Nanobody Mutations Against Sigma-70 Region 4, One Round at a Time

What does this site ask of a binder? The target is region 4 of the sigma-70 factor from Leptospira, the part of sigma that recognizes the -35 element of bacterial promoters. Its surface here mixes two chemistries. Greasy side chains (L21, L22, I25, A36, L37) lie among charged ones (R6, E14, K32) and a polar loop (N26, N27, Y28, N38). A binder must cover the first group without stranding the second.

Target sequence: MEDELREIISSLPEPEKSIILLKEINNYTLEKTSQALNISSRTVSRKLLKALDLLREELERKKVVL

The binder is a nanobody, which meets the target mainly through three loops, CDR1 to CDR3. Residues are numbered sequentially along each chain, not by an antibody scheme.

Starting nanobody: QVQLQESGGGLVQAGGSLRLSCAASGSTSSVVLVGWYRQAPGKEREQVAGIHSDGTTNYADSVKGRFTISRDNDTVYLQMNSLKPEDTAVYYCAADTFSFSGSSGDNEYWGQGTQVTVSS

Modelled complex:
């Protein structure tokens, strides 16, 4: 459900939360995300991978199937 | 939809201070990030500061220690201290929103800009 996903994403720390929202939900490029958050593209990529891992773990823990 | 209105620009001498305001209206609960950007004549627009919905902030290196971004309800401020002639630019606020069903590019909103001129 969108509500379950929204709540899990809302629990993520910044900047991981904003990285997911901008890059994955809003389809921003790495460069646009990097510029908006004032962090390097390399940092965006690393934190995105970490954020996706955390999201996957939490979805599995709550037995949410996307 | 989100509407943004900047204010507080003007002419100030080097070393002076200005406070910019960005008042947001409309569907503001979807706003994830508000940023201040600036564009000087002949230059590309650059991000100077941002504030997340949880209050976390970021700054460009060129303004760290001089500029402070803050938020009160739906108004975001940029306090600019120790201004330099190099800070002369049109300052824009921009809001990044989020929606699971939103179209790409429909999640970004911009104000009209406010001029800041710093004389030496």

All structures and outcomes below are computed by a model that judges the interface, not measured. Each round is compared with the incumbent, the best design so far, and only mutations that improve on it are carried forward.

What happens with N58K in CDR2 and S104N/N107S in CDR3?
Result: The variant ranks far lower in the predictions, and the incumbent stays. Binder N58 had packed on target L37 and N38, and N107 on target N26, while S104 only grazed N26 and N27. The model cannot place the variant reliably, so its new contacts are unknown. Lysine's charge probably suits apolar L37 poorly, but the three mutations are not separated.

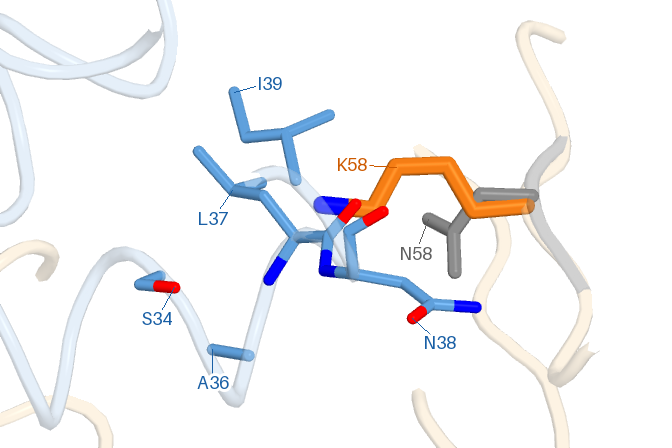
Close-up of N58K laid onto the earlier design's pose, with the old side chain gray, the new one orange and target residues such as L37 and N38 blue. Dashes in these pictures mark polar contacts in a single prediction; the description keeps to bonds found in a majority of the models.

What do D54H in CDR2 and S99G/E108Y in CDR3 do together?
Result: The modelled interaction gets much weaker, and the incumbent stays. Binder D54 sat close to target E14, a pairing of like charges, so its replacement might have seemed helpful. But E108 made a salt bridge with target K32, which tyrosine, being uncharged, cannot replace. That loss is a plausible contributor. S99 had only light contact with I25 and N26, and the variant has no dependable pose.

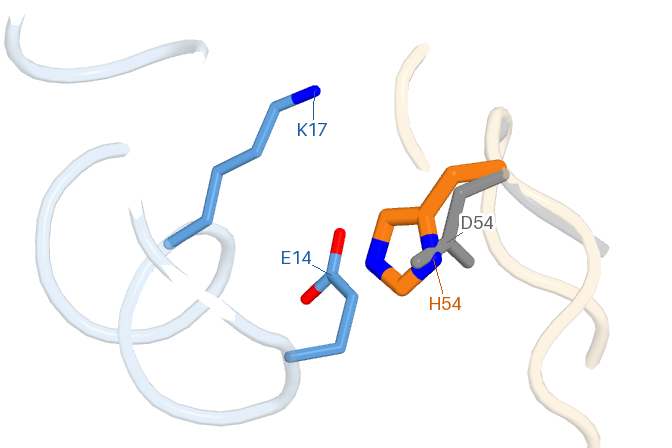
Close-up of D54H laid onto the earlier design's pose, near target E14 and K17.

How does the interface respond to L33P in CDR1 with T97E/S99G in CDR3?
Result: The modelled interface deteriorates, plainly rather than drastically, and the incumbent stays. L33 had packed on target A36 and L37, and the backbone of T97 had hydrogen-bonded to N26; S99 was a marginal neighbor of I25 and N26. The prediction gives no trustworthy arrangement for the replacements. Proline is smaller than leucine, so poorer greasy cover may be part of the cause.

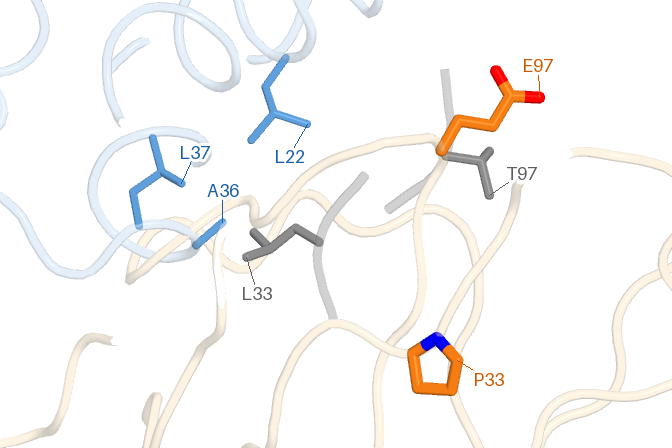
Close-up of L33P and T97E laid onto the earlier design's pose, near target L22, A36 and L37.

What follows from Y59R in CDR2 and F98V/F100W in CDR3?
Result: This variant ranks higher and becomes the new incumbent, carrying all three mutations. R59 keeps the backbone hydrogen bond to target N38 that Y59 made. V98 still packs on L21 but gives up R6. W100 keeps R6 and I25, leaves E2 and L5, and gains I9 and L21. Tryptophan's larger aromatic surface probably suits this greasy patch, though the round doesn't isolate it.

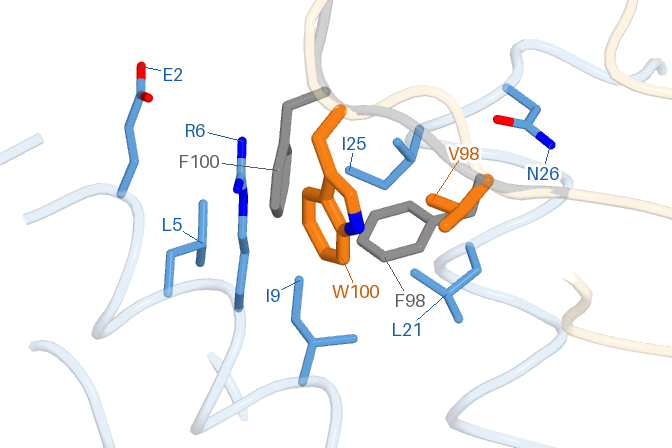
Close-up of F98V and F100W, near target R6, I9, L21 and I25.

Can the new incumbent take L33Q in CDR1, S53G in CDR2 and S99G in CDR3?
Result: The combination is computed to be highly unfavorable, and the incumbent stays. L33 had packed on target A36 and L37; S53 lay at the edge of E14 and K17, and S99 at the edge of I25 and N26. No firm pose emerges for the variant. Polar glutamine is likely a poorer partner than leucine for this apolar surface, but the glycines may also contribute.

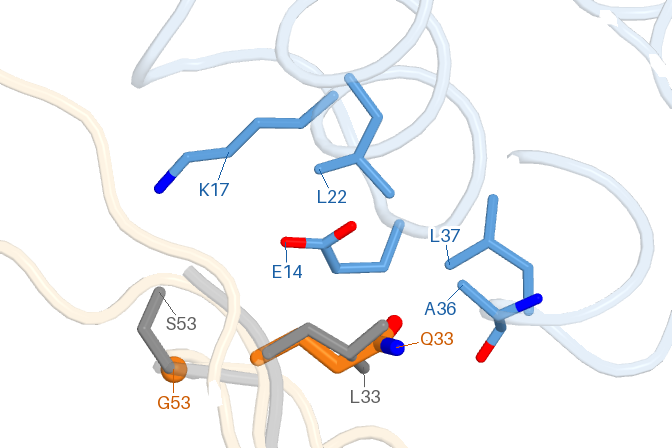
Close-up of L33Q and S53G laid onto the earlier design's pose, near target E14, K17, A36 and L37.

What if S53P in CDR2 is joined by S103L/E108V in CDR3?
Result: The predicted ranking falls a long way, and the incumbent stays. E108 held a salt bridge with target K32, S53 only skirted E14 and K17, and S103 had no lasting contact. Valine carries no charge to pair with K32, which may explain some of the loss. With the variant's placement uncertain, the shares of S53P and S103L stay open.

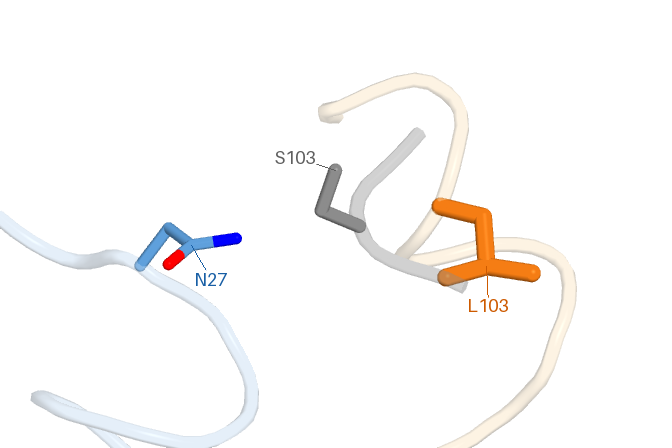
Close-up of S103L laid onto the earlier design's pose, near target N27.

How do H52R/S53T in CDR2 and S99A in CDR3 fare?
Result: The modelled interface deteriorates severely, and the incumbent stays. H52 had hydrogen-bonded to target E14 and S18 and packed on E14, while S53 and S99 had only slight contacts. Arginine's positive charge might be expected to suit E14, so charge alone doesn't account for the result. Without a settled pose, the contacts offer no explanation.

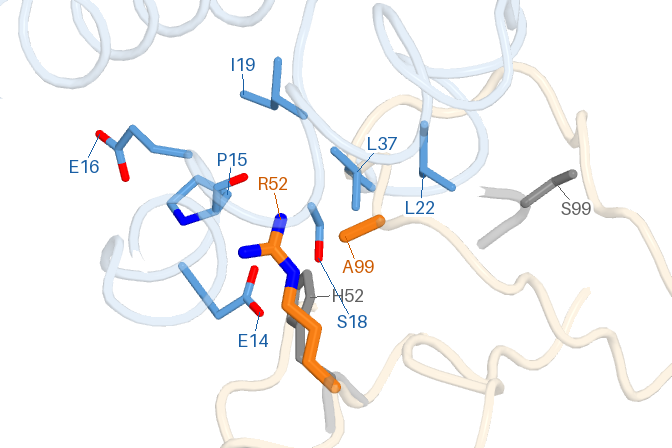
Close-up of H52R and S99A laid onto the earlier design's pose, near target E14, S18, L22 and L37.

What do N58V in CDR2 and T97V/G102Y in CDR3 change?
Result: The modelled interaction gets weaker, and the incumbent stays. This time the new contacts are visible. N58 had hydrogen-bonded to the backbone of target L37; V58 merely brushes N38. T97 loses its backbone hydrogen bond to N26, and Y102 adds only faint contact with E24 and I25. Elsewhere, V32 leaves L21, L33 leaves L37 and H52 loses its bond to E14, while N107 gains packing on Y28. Valine's side chain cannot hydrogen-bond, a likely part of the cost.

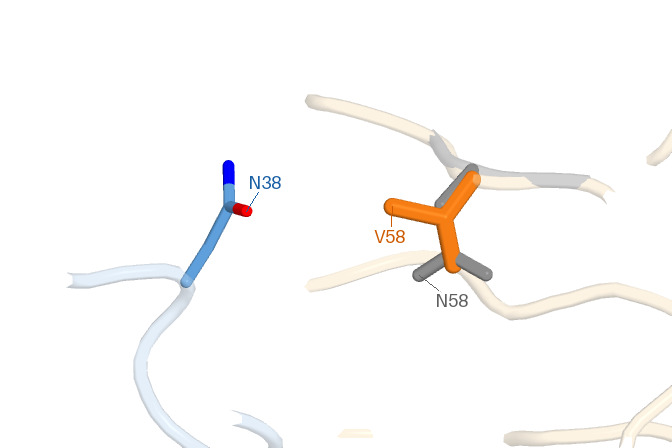
Close-up of N58V with the old binder laid onto the new pose, near target N38.

What is the effect of L33N in CDR1 with H52P/T56S in CDR2?
Result: The variant ranks far lower in the model, and the incumbent stays. L33 had packed on target A36 and L37, H52 had hydrogen-bonded to E14 and S18, and T56 had packed on E14. All three replacements lack a confident placement. Proline's side chain cannot hydrogen-bond as histidine's did, a probable factor among several.

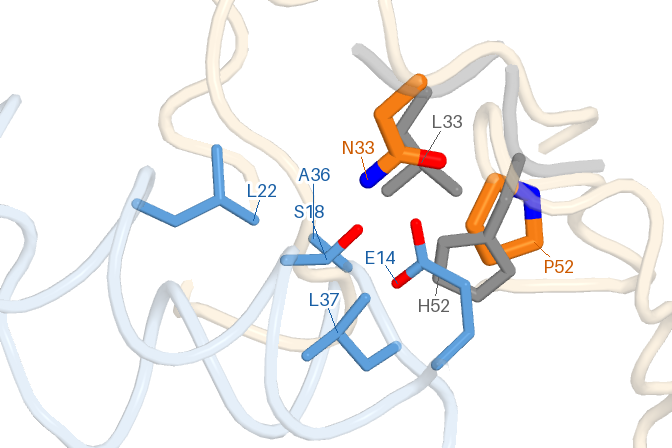
Close-up of L33N and H52P laid onto the earlier design's pose, near target E14, S18, A36 and L37.

Do T97V/W100F/E108V, all in CDR3, improve on the incumbent?
Result: No, they are computed to be strongly unfavorable, and the incumbent stays. T97 had made a backbone hydrogen bond to target N26, W100 had packed on R6, I9, L21 and I25, and E108 had bridged to K32. The model finds no stable pose. Losing the negative charge opposite K32 probably hurts, but the round cannot rank the three changes.

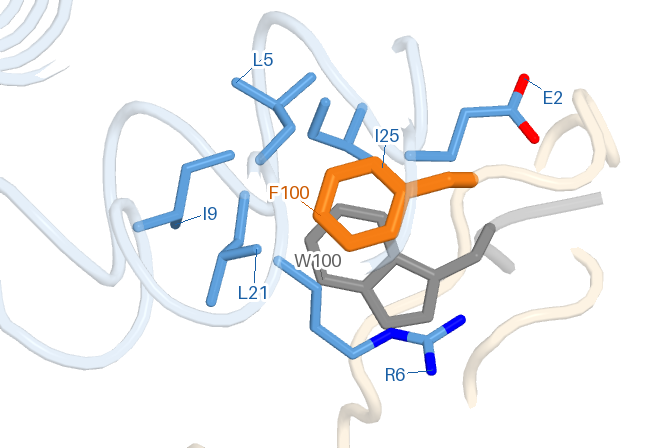
Close-up of W100F, near target R6, I9, L21 and I25.

What do S103H/N107S do in CDR3?
Result: The modelled interaction gets far weaker, and the incumbent stays. S103 had no steady partner, whereas N107 packed on target N26. Serine is shorter than asparagine, so reduced contact with N26 is a reasonable suspicion. The bulkier H103 could matter too, and the variant's uncertain pose leaves this unresolved.

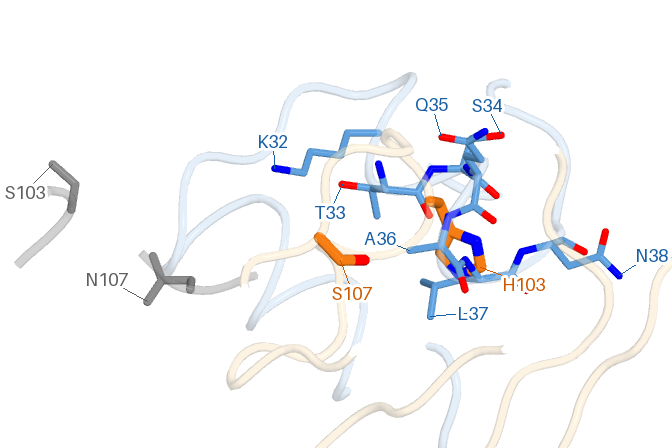
Close-up of S103H and N107S laid onto the earlier design's pose, near target K32, S34, A36 and N38.

How does S53A in CDR2 combine with W100L in CDR3?
Result: The modelled interface deteriorates sharply, and the incumbent stays. W100 had covered target R6, I9, L21 and I25, while S53 had only a passing contact with E14 and K17. Leucine is greasy but smaller and not aromatic, so it probably covers this patch less well. The variant isn't placed with confidence, and S53A remains a possible contributor.

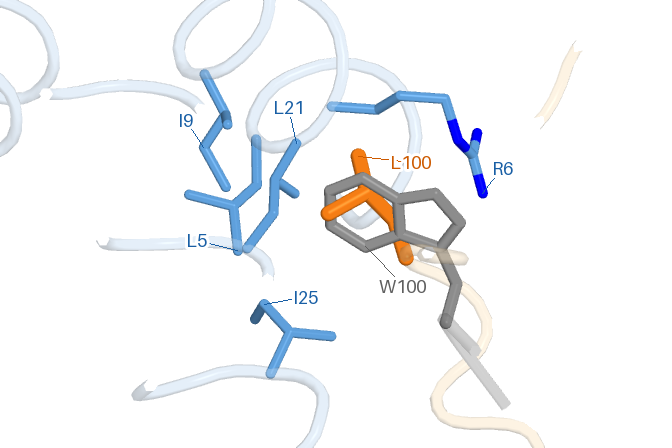
Close-up of W100L, near target R6, I9, L21 and I25.

What if V98F/W100F bring back the starting residues in CDR3, alongside N107S?
Result: The prediction drops far below the incumbent, which stays. V98 had packed on target L21, W100 on R6, I9, L21 and I25, and N107 on N26. No reliable pose replaces these contacts. Both phenylalanines were present in the starting design, so they are not unworkable in themselves; N107S, or its combination with them, is therefore a suspect.

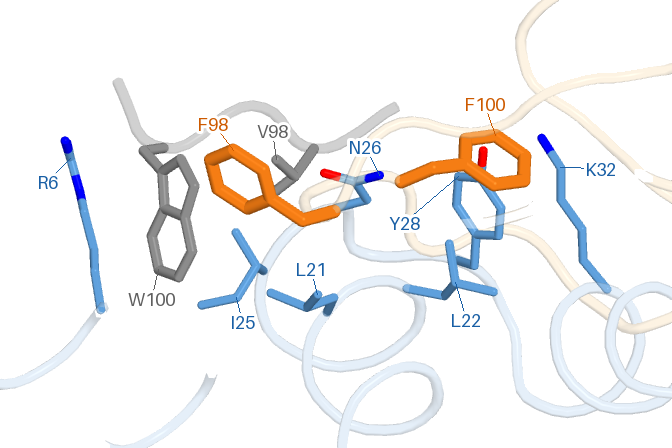
Close-up of V98F and W100F laid onto the earlier design's pose, near target R6, L21, I25 and N26.

What do R59P in CDR2 and D96H/S103A in CDR3 bring?
Result: The modelled interface improves, and all three mutations join the new incumbent. P59 loses the backbone hydrogen bond to target N38 and stays only loosely near it. D96 had packed on L22 and Y28 and hydrogen-bonded to Y28; H96 keeps the bond and the Y28 packing, and exchanges L22 for A36. A103, like S103, has no steady contact, while N107 gains packing on Y28. Histidine's aromatic ring may suit Y28, though the credit cannot be assigned.

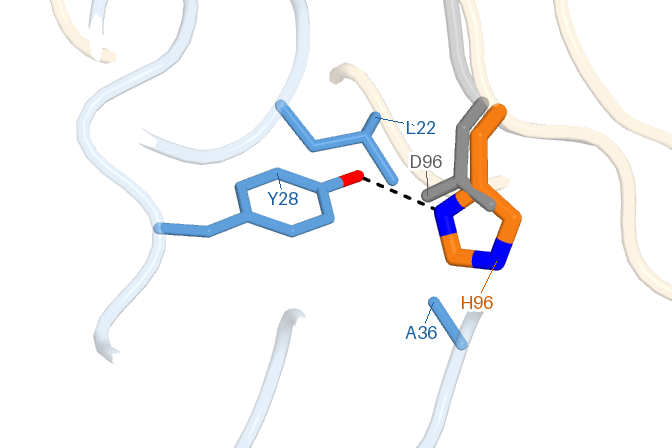
Close-up of D96H, near target L22, Y28 and A36.

What happens when P59R restores arginine in CDR2 and T97P enters CDR3?
Result: The pair ranks higher and becomes the incumbent. R59 remains only a light neighbor of target N38, and P97 keeps the backbone hydrogen bond to N26. Nearby, A103 now packs on N26 and makes a backbone hydrogen bond to N27, and N58 packs on N38. In exchange, L33 leaves L37, Q47 stops packing on N38, and N58 gives up its bond to the L37 backbone. The new A103 contacts may help, but the contact changes don't settle why the whole improves.

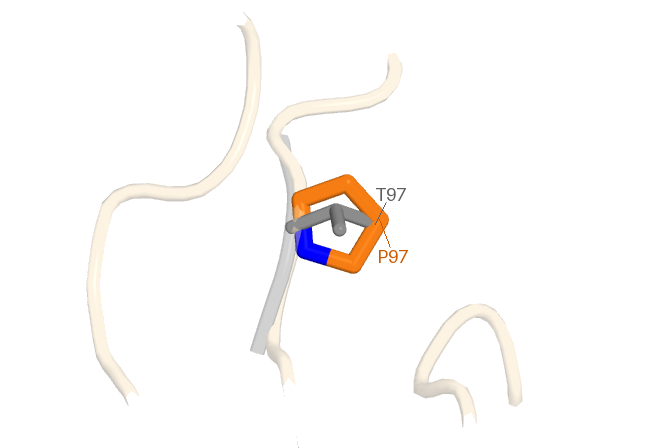
Close-up of T97P, with no target residue near enough to be drawn.

Can S99H/G105R extend CDR3's reach?
Result: The variant is computed to be far less favorable, and the incumbent stays. H99 keeps the backbone hydrogen bond to target N26 that S99 made. G105, however, had backbone hydrogen bonds to N26 and K32, and R105 is left with only weak contact with N26 and Y28. A103 also loses N26 and N27, and N107 its hydrogen bond to N26, while L33 regains L37. Arginine's bulk where glycine had no side chain is a likely cause, though S99H isn't cleared.

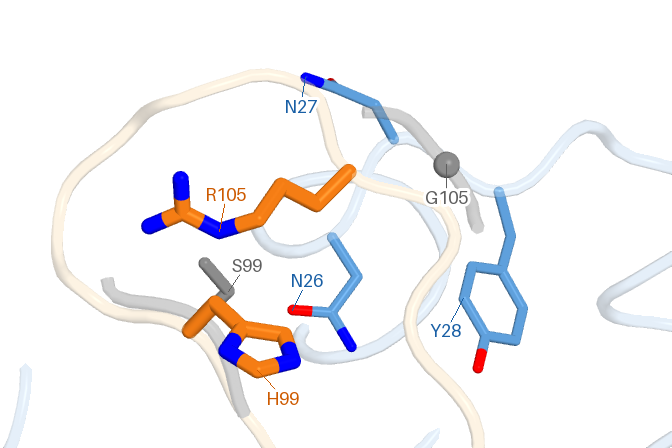
Close-up of S99H and G105R, near target N26, N27 and Y28.

Which design finishes on top? It is the incumbent from the P59R/T97P round, which ranks far above the start in the predictions. It differs from the start by Y59R, D96H, T97P, F98V, F100W and S103A.

Final nanobody: QVQLQESGGGLVQAGGSLRLSCAASGSTSSVVLVGWYRQAPGKEREQVAGIHSDGTTNRADSVKGRFTISRDNDTVYLQMNSLKPEDTAVYYCAAHPVSWSGASGDNEYWGQGTQVTVSS

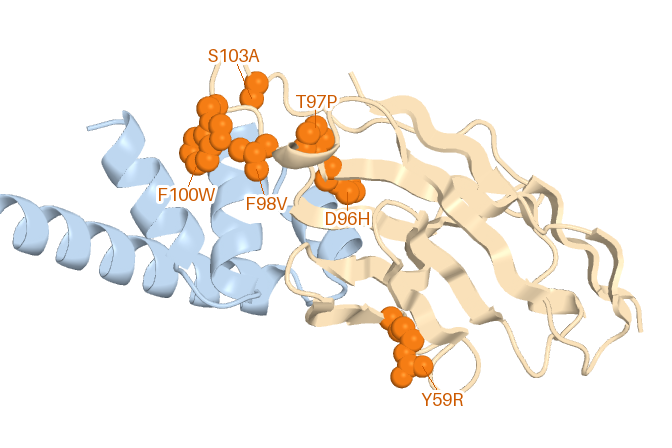
The whole final complex, with the target pale blue, the binder pale orange and the side chains that differ from the start shown as orange spheres.

What, then, does this target want from a binder? The predictions favor a broad aromatic at 100 over target R6, I9, L21 and I25, with a small apolar residue at 98 on L21. They favor leucine at 33 against A36; proline, glutamine and asparagine there all appear in losing combinations. Acids at 106 and 108 answer K32, and every round that removes E108 loses. H52 serves E14 and S18, N58 serves L37 and N38, and H96 meets Y28.

The polar loop is held largely by CDR3 backbone. P97 fits there, whereas glutamate and valine at 97 occur only in losing rounds. The predictions also favor keeping G105 bare and N107 intact. Position 59 is forgiving, since both arginine and proline appear in improved designs. S53 and S99 look replaceable from their contacts, yet every round that changes them loses, so caution is wise. Most of these mutations were tested in groups, so these are leanings, not proofs.